# Designing a minibinder against a Cytophagales SIP domain-containing protein

Our target is a SIP domain-containing protein from Cytophagales.

Target sequence: MPGVPKRLGDTMDDLLGRSLYRTESKYHFFFGDETSLRLFSSLTHKIHANNQEYFGVLELREACTELPEQAGLMLDVVPRSDIPAGHAIHYVETLHERVWHVWHTAAFYLTGNAHSIKAFRKAILERGVDARNIIVQPYRAEGL

Starting binder sequence: MREREREIFSALMRRVKREAKEERKESRENGGDASEAYLTYKKLFNELAESPEFQEFVKRRERR

Nothing here is measured at the bench; structures and outcomes alike are computed predictions.

## The helices facing target Trp103 and His101

We begin with the binder edits F9V+L39H+N46T. Phe9 rests against target Tyr27, Glu53, Val102 and Trp103, Leu39 leans on target Tyr91, and Asn46 hydrogen-bonds to the backbone of target His96. The variant ranks lower than the start, which remains the running best. It cannot be placed reliably; losing the Phe9 ring may contribute, but no edit is isolated.

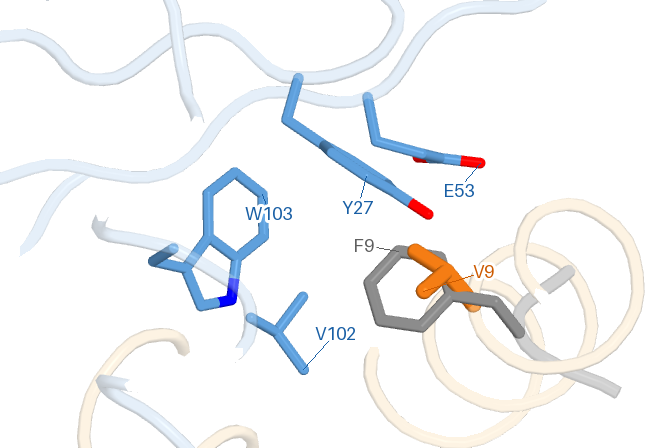
F9V overlaid on the earlier pose near target Tyr27, Glu53, Val102 and Trp103, with the old side chain gray, the new orange and target residues blue. Here and below, any dashes link polar atoms that lie close in one sampled model; only those that persist from model to model count as bonds in the text.

Next comes K42F+F45Y+Q55E. Lys42 hydrogen-bonds to target Thr94, Phe45 sits against target Phe55, Val99 and Trp103, and Gln55 touches target Arg98. The modelled interface deteriorates. Glu55 gains a salt bridge to Arg98, but the Thr94 bond goes, the binder shifts, and both Tyr45 and Phe9 leave Trp103. Perhaps the added bulk fits poorly.

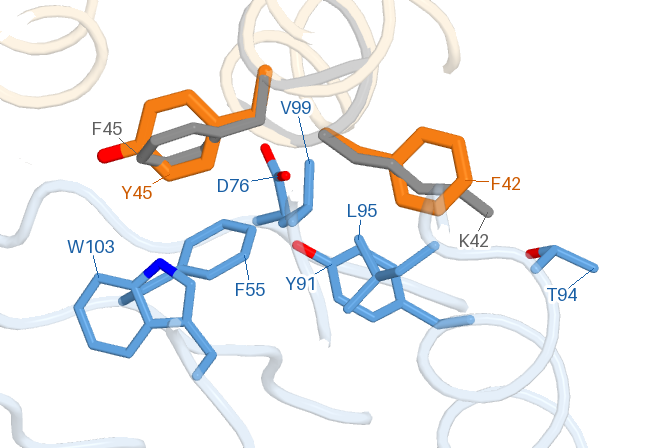
K42F+F45Y among target Phe55, Tyr91, Thr94, Val99 and Trp103.

Now consider F9L+K17I+Y41F. Phe9 lies by target Tyr27 and Trp103, Lys17 pairs with target Glu53, and Tyr41 covers target Phe55 and Met74 through Asp76. This ranks lower, and its placement is uncertain. Removing the Phe9 ring or the Lys17 charge could explain it.

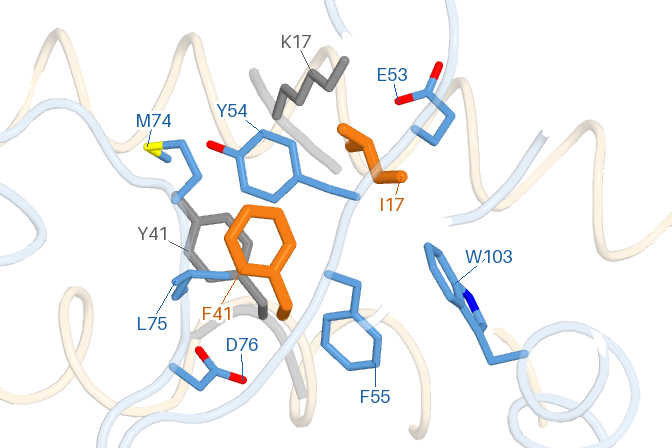
Y41F+K17I near target Glu53, Phe55, Met74 and Asp76.

E62S changes a binder glutamate that only grazes target His101. The ranking stays about level, and we leave the edit behind. Serine does hydrogen-bond to His101, but a bond at the rim may be worth little more than one to water.

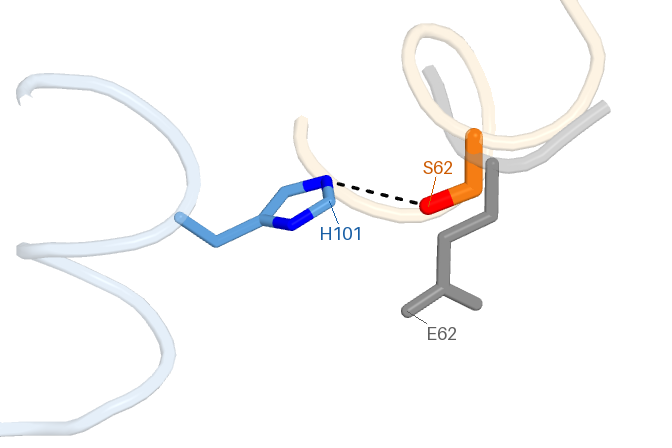
E62S beside target His101.

Take L39G+F45M, changing the loop leucine on target Tyr91 and the ring on target Phe55, Val99 and Trp103. The modelled interface improves, and this becomes the running best. Met45 keeps Phe55 and Val99, while Gly39 hardly meets the target. Binder Ser10 gains a hydrogen bond to target Glu53, and binder Tyr38 reaches target Pro79 but loses its backbone bond to target Val77. Flexibility from either edit may help the binder settle.

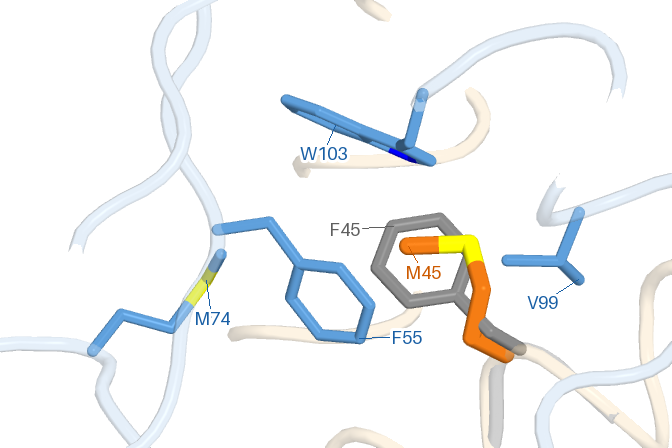
F45M with target Phe55, Met74, Val99 and Trp103.

## The patch around target Arg98 and Val102

F54E replaces the binder ring lying across target Arg98, Val99 and Val102. The variant ranks far lower and finds no dependable pose. Here we have a single edit to blame. Even with an arginine nearby, a carboxylate is probably a poor substitute for a ring covering nonpolar valines.

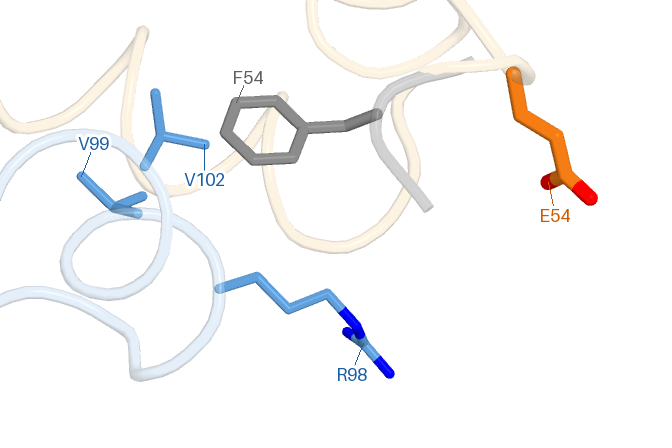
F54E overlaid on the earlier pose, with target Arg98, Val99 and Val102.

In M13Q+R28E+F54A, that same ring changes along with Met13 and Arg28, which in the starting design meet target Trp103 and Glu69, respectively. The modelled interface deteriorates sharply, leaving no trustworthy placement. Lost nonpolar packing and an acid facing Glu69 are both plausible causes.

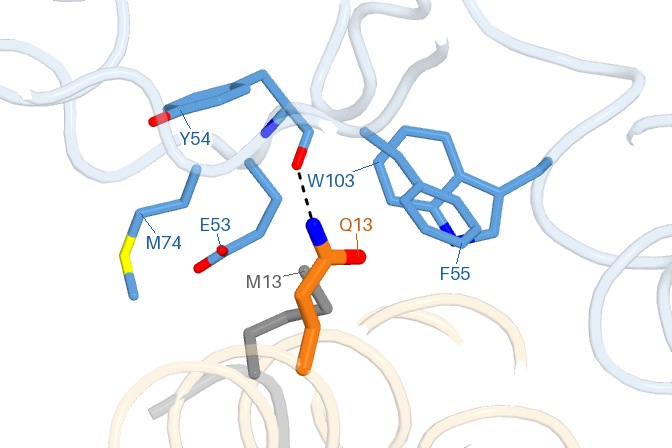
M13Q near target Glu53, Met74 and Trp103.

What about R6D+G39K+V58W? Arg6 sits against the similarly charged target Lys26, Gly39 skims target Asp76 and Val77, and Val58 touches target His101. It ranks much lower. Asp6 hydrogen-bonds to target Tyr27 and Trp58 reaches target Arg98, but binder Glu50 loses its salt bridge to Arg98, and binder Phe54 leaves target Val99. The large tryptophan may disturb its neighbors, though the other edits could contribute.

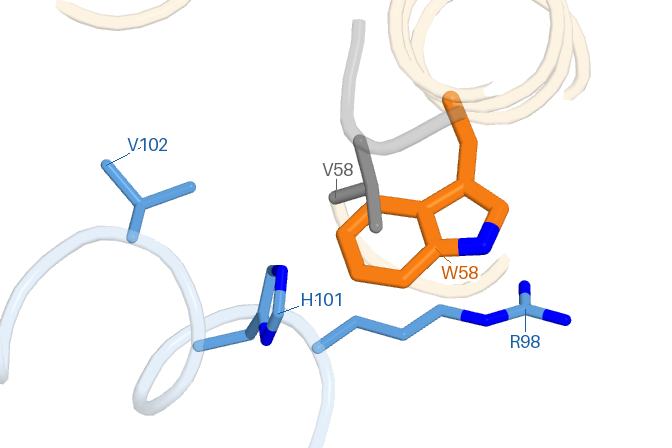
V58W beside target Arg98, His101 and Val102.

## The stretch from target Glu69 to Pro79, and the aromatic contacts

R24K alters an arginine that now only brushes target Glu69, Leu75 and Asp76. This variant ranks higher, so we carry it forward. Lys24 itself scarcely reaches Glu69, but binder Gly39 gains a backbone hydrogen bond with target Val77, and binder Tyr41 regains target Phe55. The benefit looks indirect, with the slimmer side chain perhaps letting the loop seat better.

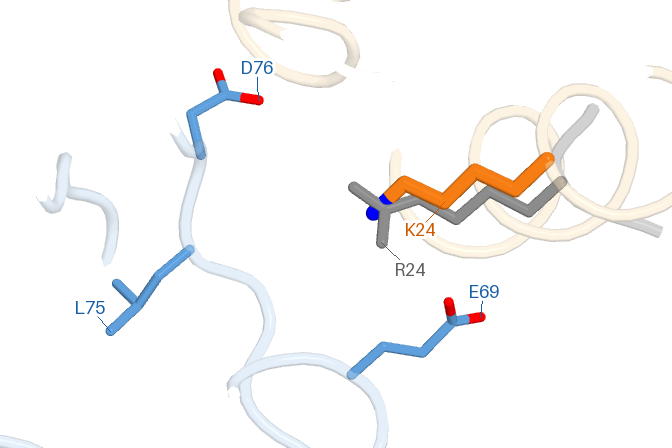
R24K with target Glu69, Leu75 and Asp76.

We turn to Y41I+K42R. Tyr41 covers target Phe55 and Met74 through Asp76, while Lys42 lies along target Tyr91 and Leu95 and bonds to target Thr94. The ranking is essentially unchanged, and the running best stands. Both replacements preserve those contacts, suggesting that position 41 can manage without a ring.

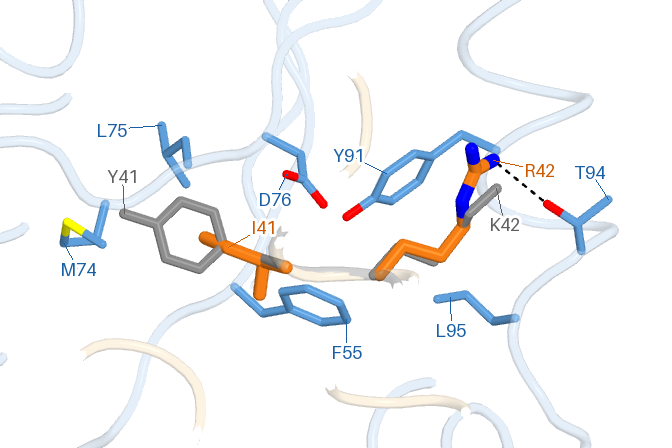
Y41I+K42R among target Phe55, Met74, Asp76, Tyr91 and Thr94.

F9A+K17R changes the ring on target Tyr27, Val102 and Trp103, and the lysine now resting on target Met74. The modelled interface deteriorates greatly. Arg17 forms a salt bridge with target Glu53, but Ala9 keeps only a faint touch on Tyr27, and the binder loop's bond to target Val77 disappears. A new charge pair apparently cannot make up for the missing packing.

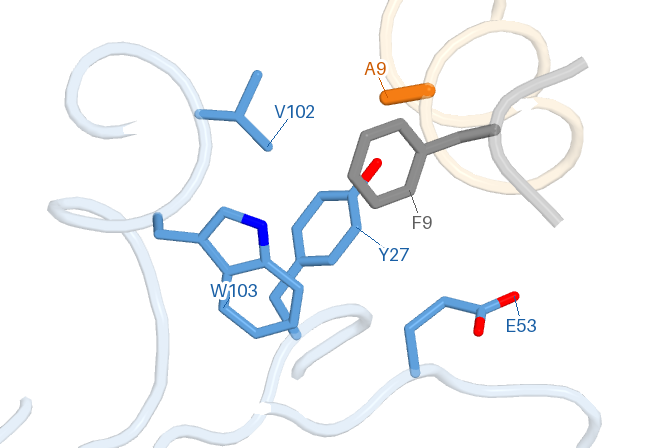
F9A with target Tyr27, Glu53, Val102 and Trp103.

Then we have Y38F+K42R+F54L. Tyr38 lies along target Val77 through Pro79, Lys42 meets target Tyr91, Thr94 and Leu95, and Phe54 covers target Arg98, Val99 and Val102. The result ranks far lower. Phe38 and Arg42 stay engaged, whereas Leu54 makes only glancing contact and the loop's backbone bond to Val77 is lost. Given the other substitutions at binder position 54, leucine is our leading suspect: being nonpolar may not suffice there.

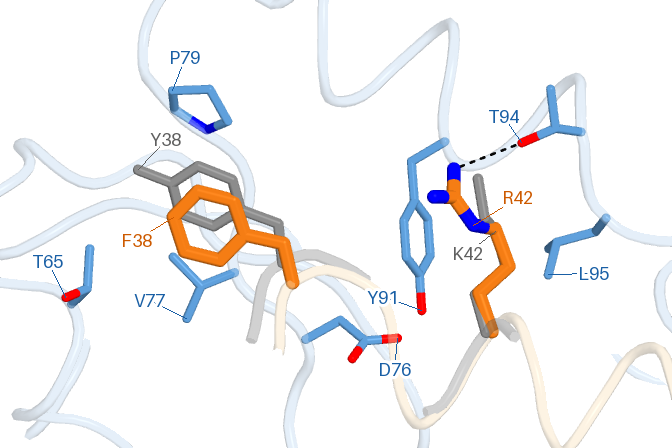
Y38F+K42R near target Thr65, Val77, Pro79, Tyr91 and Thr94.

## Around the target acids Glu53, Glu69 and Asp76

Look now at S10R+Y41R+K42R. Ser10 hydrogen-bonds to target Glu53, Tyr41 spans target Phe55 and Met74 through Asp76, and Lys42 bonds to target Thr94. The modelled interface improves, giving a new running best. Arg10 sits loosely by target Asn51 and Glu53, Arg41 keeps the tyrosine's contacts, and Arg42 adds packing on Thr94. Binder Lys24 also forms a salt bridge with target Glu69. Arginine may suit this area by packing with its long stem while bringing positive charge toward the acids, but we cannot credit one edit.

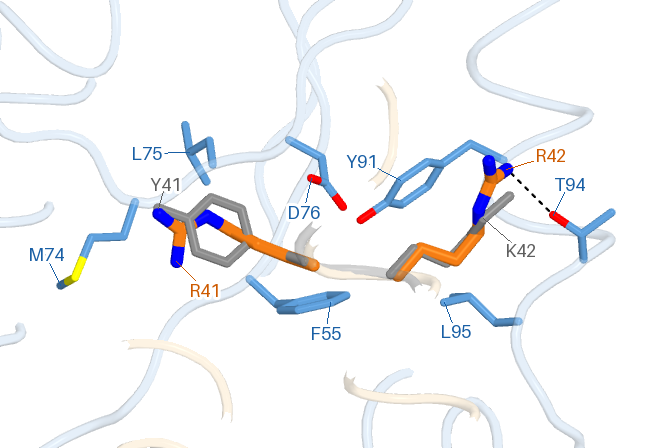
Y41R+K42R among target Phe55, Met74, Asp76, Tyr91 and Thr94.

K24F+R61N replaces the lysine paired with target Glu69 and an arginine hydrogen-bonded to target Thr105. We see the variant rank much lower. Phe24 rests on target Glu66 and Glu69, but neither it nor binder Arg28 now has a salt bridge there, and Asn61 has no lasting contact. Losing polar links at both ends of the interface is the likely cost.

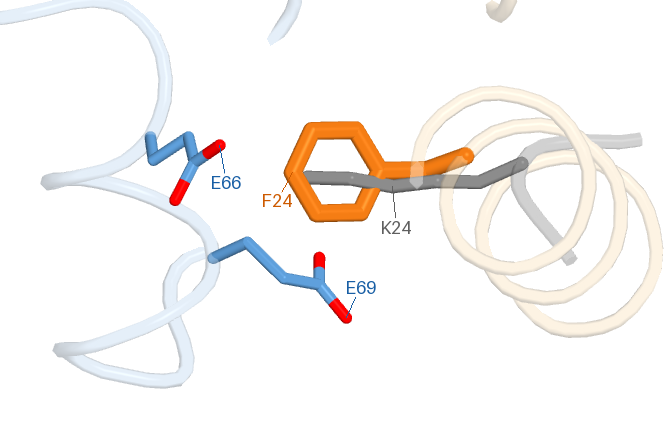
K24F beside target Glu66 and Glu69.

With K17R+A34K+R41I, we edit the lysine paired with target Glu53, the alanine on target Thr65, and the arginine across target Phe55 and Met74 through Asp76. The modelled interface deteriorates. Arg17 keeps the salt bridge and adds a bond to the backbone of target Tyr54, and Ile41 preserves the packing. However, Lys34 only skims Thr65, and binder Lys24 parts from target Glu69. Those losses may outweigh the gains.

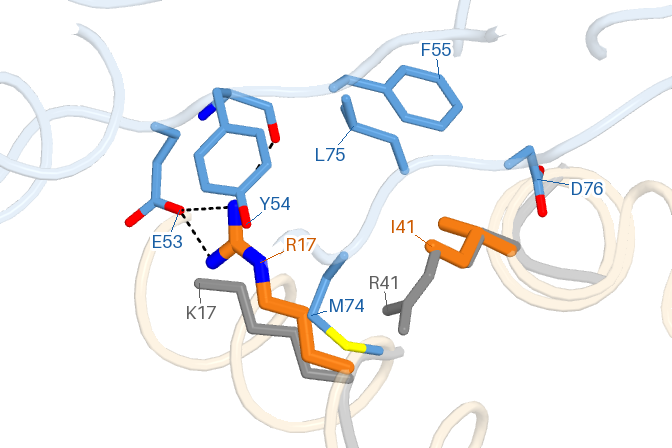
K17R+R41I near target Glu53, Tyr54, Phe55, Met74 and Asp76.

Consider F9A+R41I+L44V. Phe9 meets target Tyr27, Val102 and Trp103, Arg41 lies over target Phe55 and Met74 through Asp76, and Leu44 has no consistent target partner. This one ranks lower. Ala9 retains only Tyr27, Ile41 keeps the arginine's contacts, and Val44 stays off the target, while binder Lys17 loses its salt bridge to target Glu53. The missing ring is again a likely contributor.

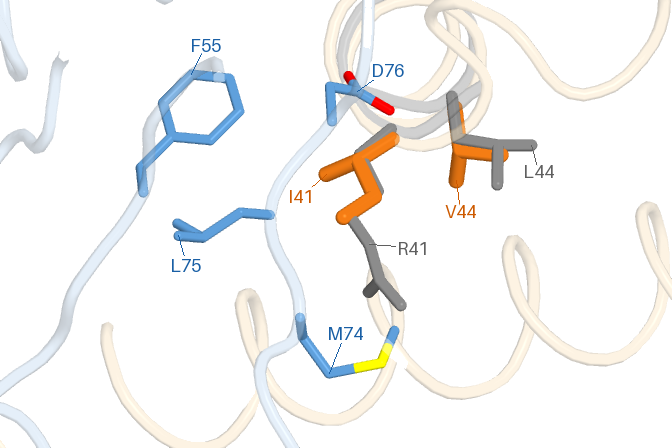
R41I+L44V with target Phe55, Met74, Leu75 and Asp76.

## The whole interface

The best design overall carries S10R+R24K+L39G+Y41R+K42R+F45M. It ranks far higher than the start, and its interface is predicted with confidence.

Final binder sequence: MREREREIFRALMRRVKREAKEEKKESRENGGDASEAYGTRRKLMNELAESPEFQEFVKRRERR

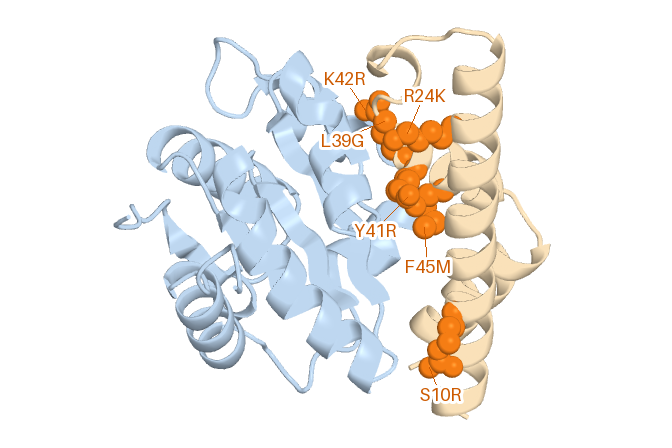
The final complex, with the target pale blue, the binder pale orange and side chains that differ from the start as orange spheres.

So what does this target want? The predictions favor phenylalanine at binder position 54, over target Arg98, Val99 and Val102, and at position 9, against target Tyr27, Val102 and Trp103. Every variant replacing either ring ranks lower, although only position 54 is edited alone.

In the middle of the binder, they favor Gly39 together with Met45, giving a flexible loop beside target Val77 and a pliable nonpolar side chain on target Phe55 and Val99. Long, positive side chains suit positions 41 and 42, near target Asp76 and Thr94, with the caution that these arginines arrive together with Arg10.

Around the edges, the favored design pairs binder Lys17 with target Glu53, Lys24 and Arg28 with target Glu69, and Glu50 with target Arg98, while Arg61 hydrogen-bonds to target Thr105. At position 24, lysine is preferred to arginine.

The predictions argue against shrinking either ring or putting an acid at position 54 and, more tentatively, against giving up the charge pairs at target Glu69 or adding bulk at binder position 58.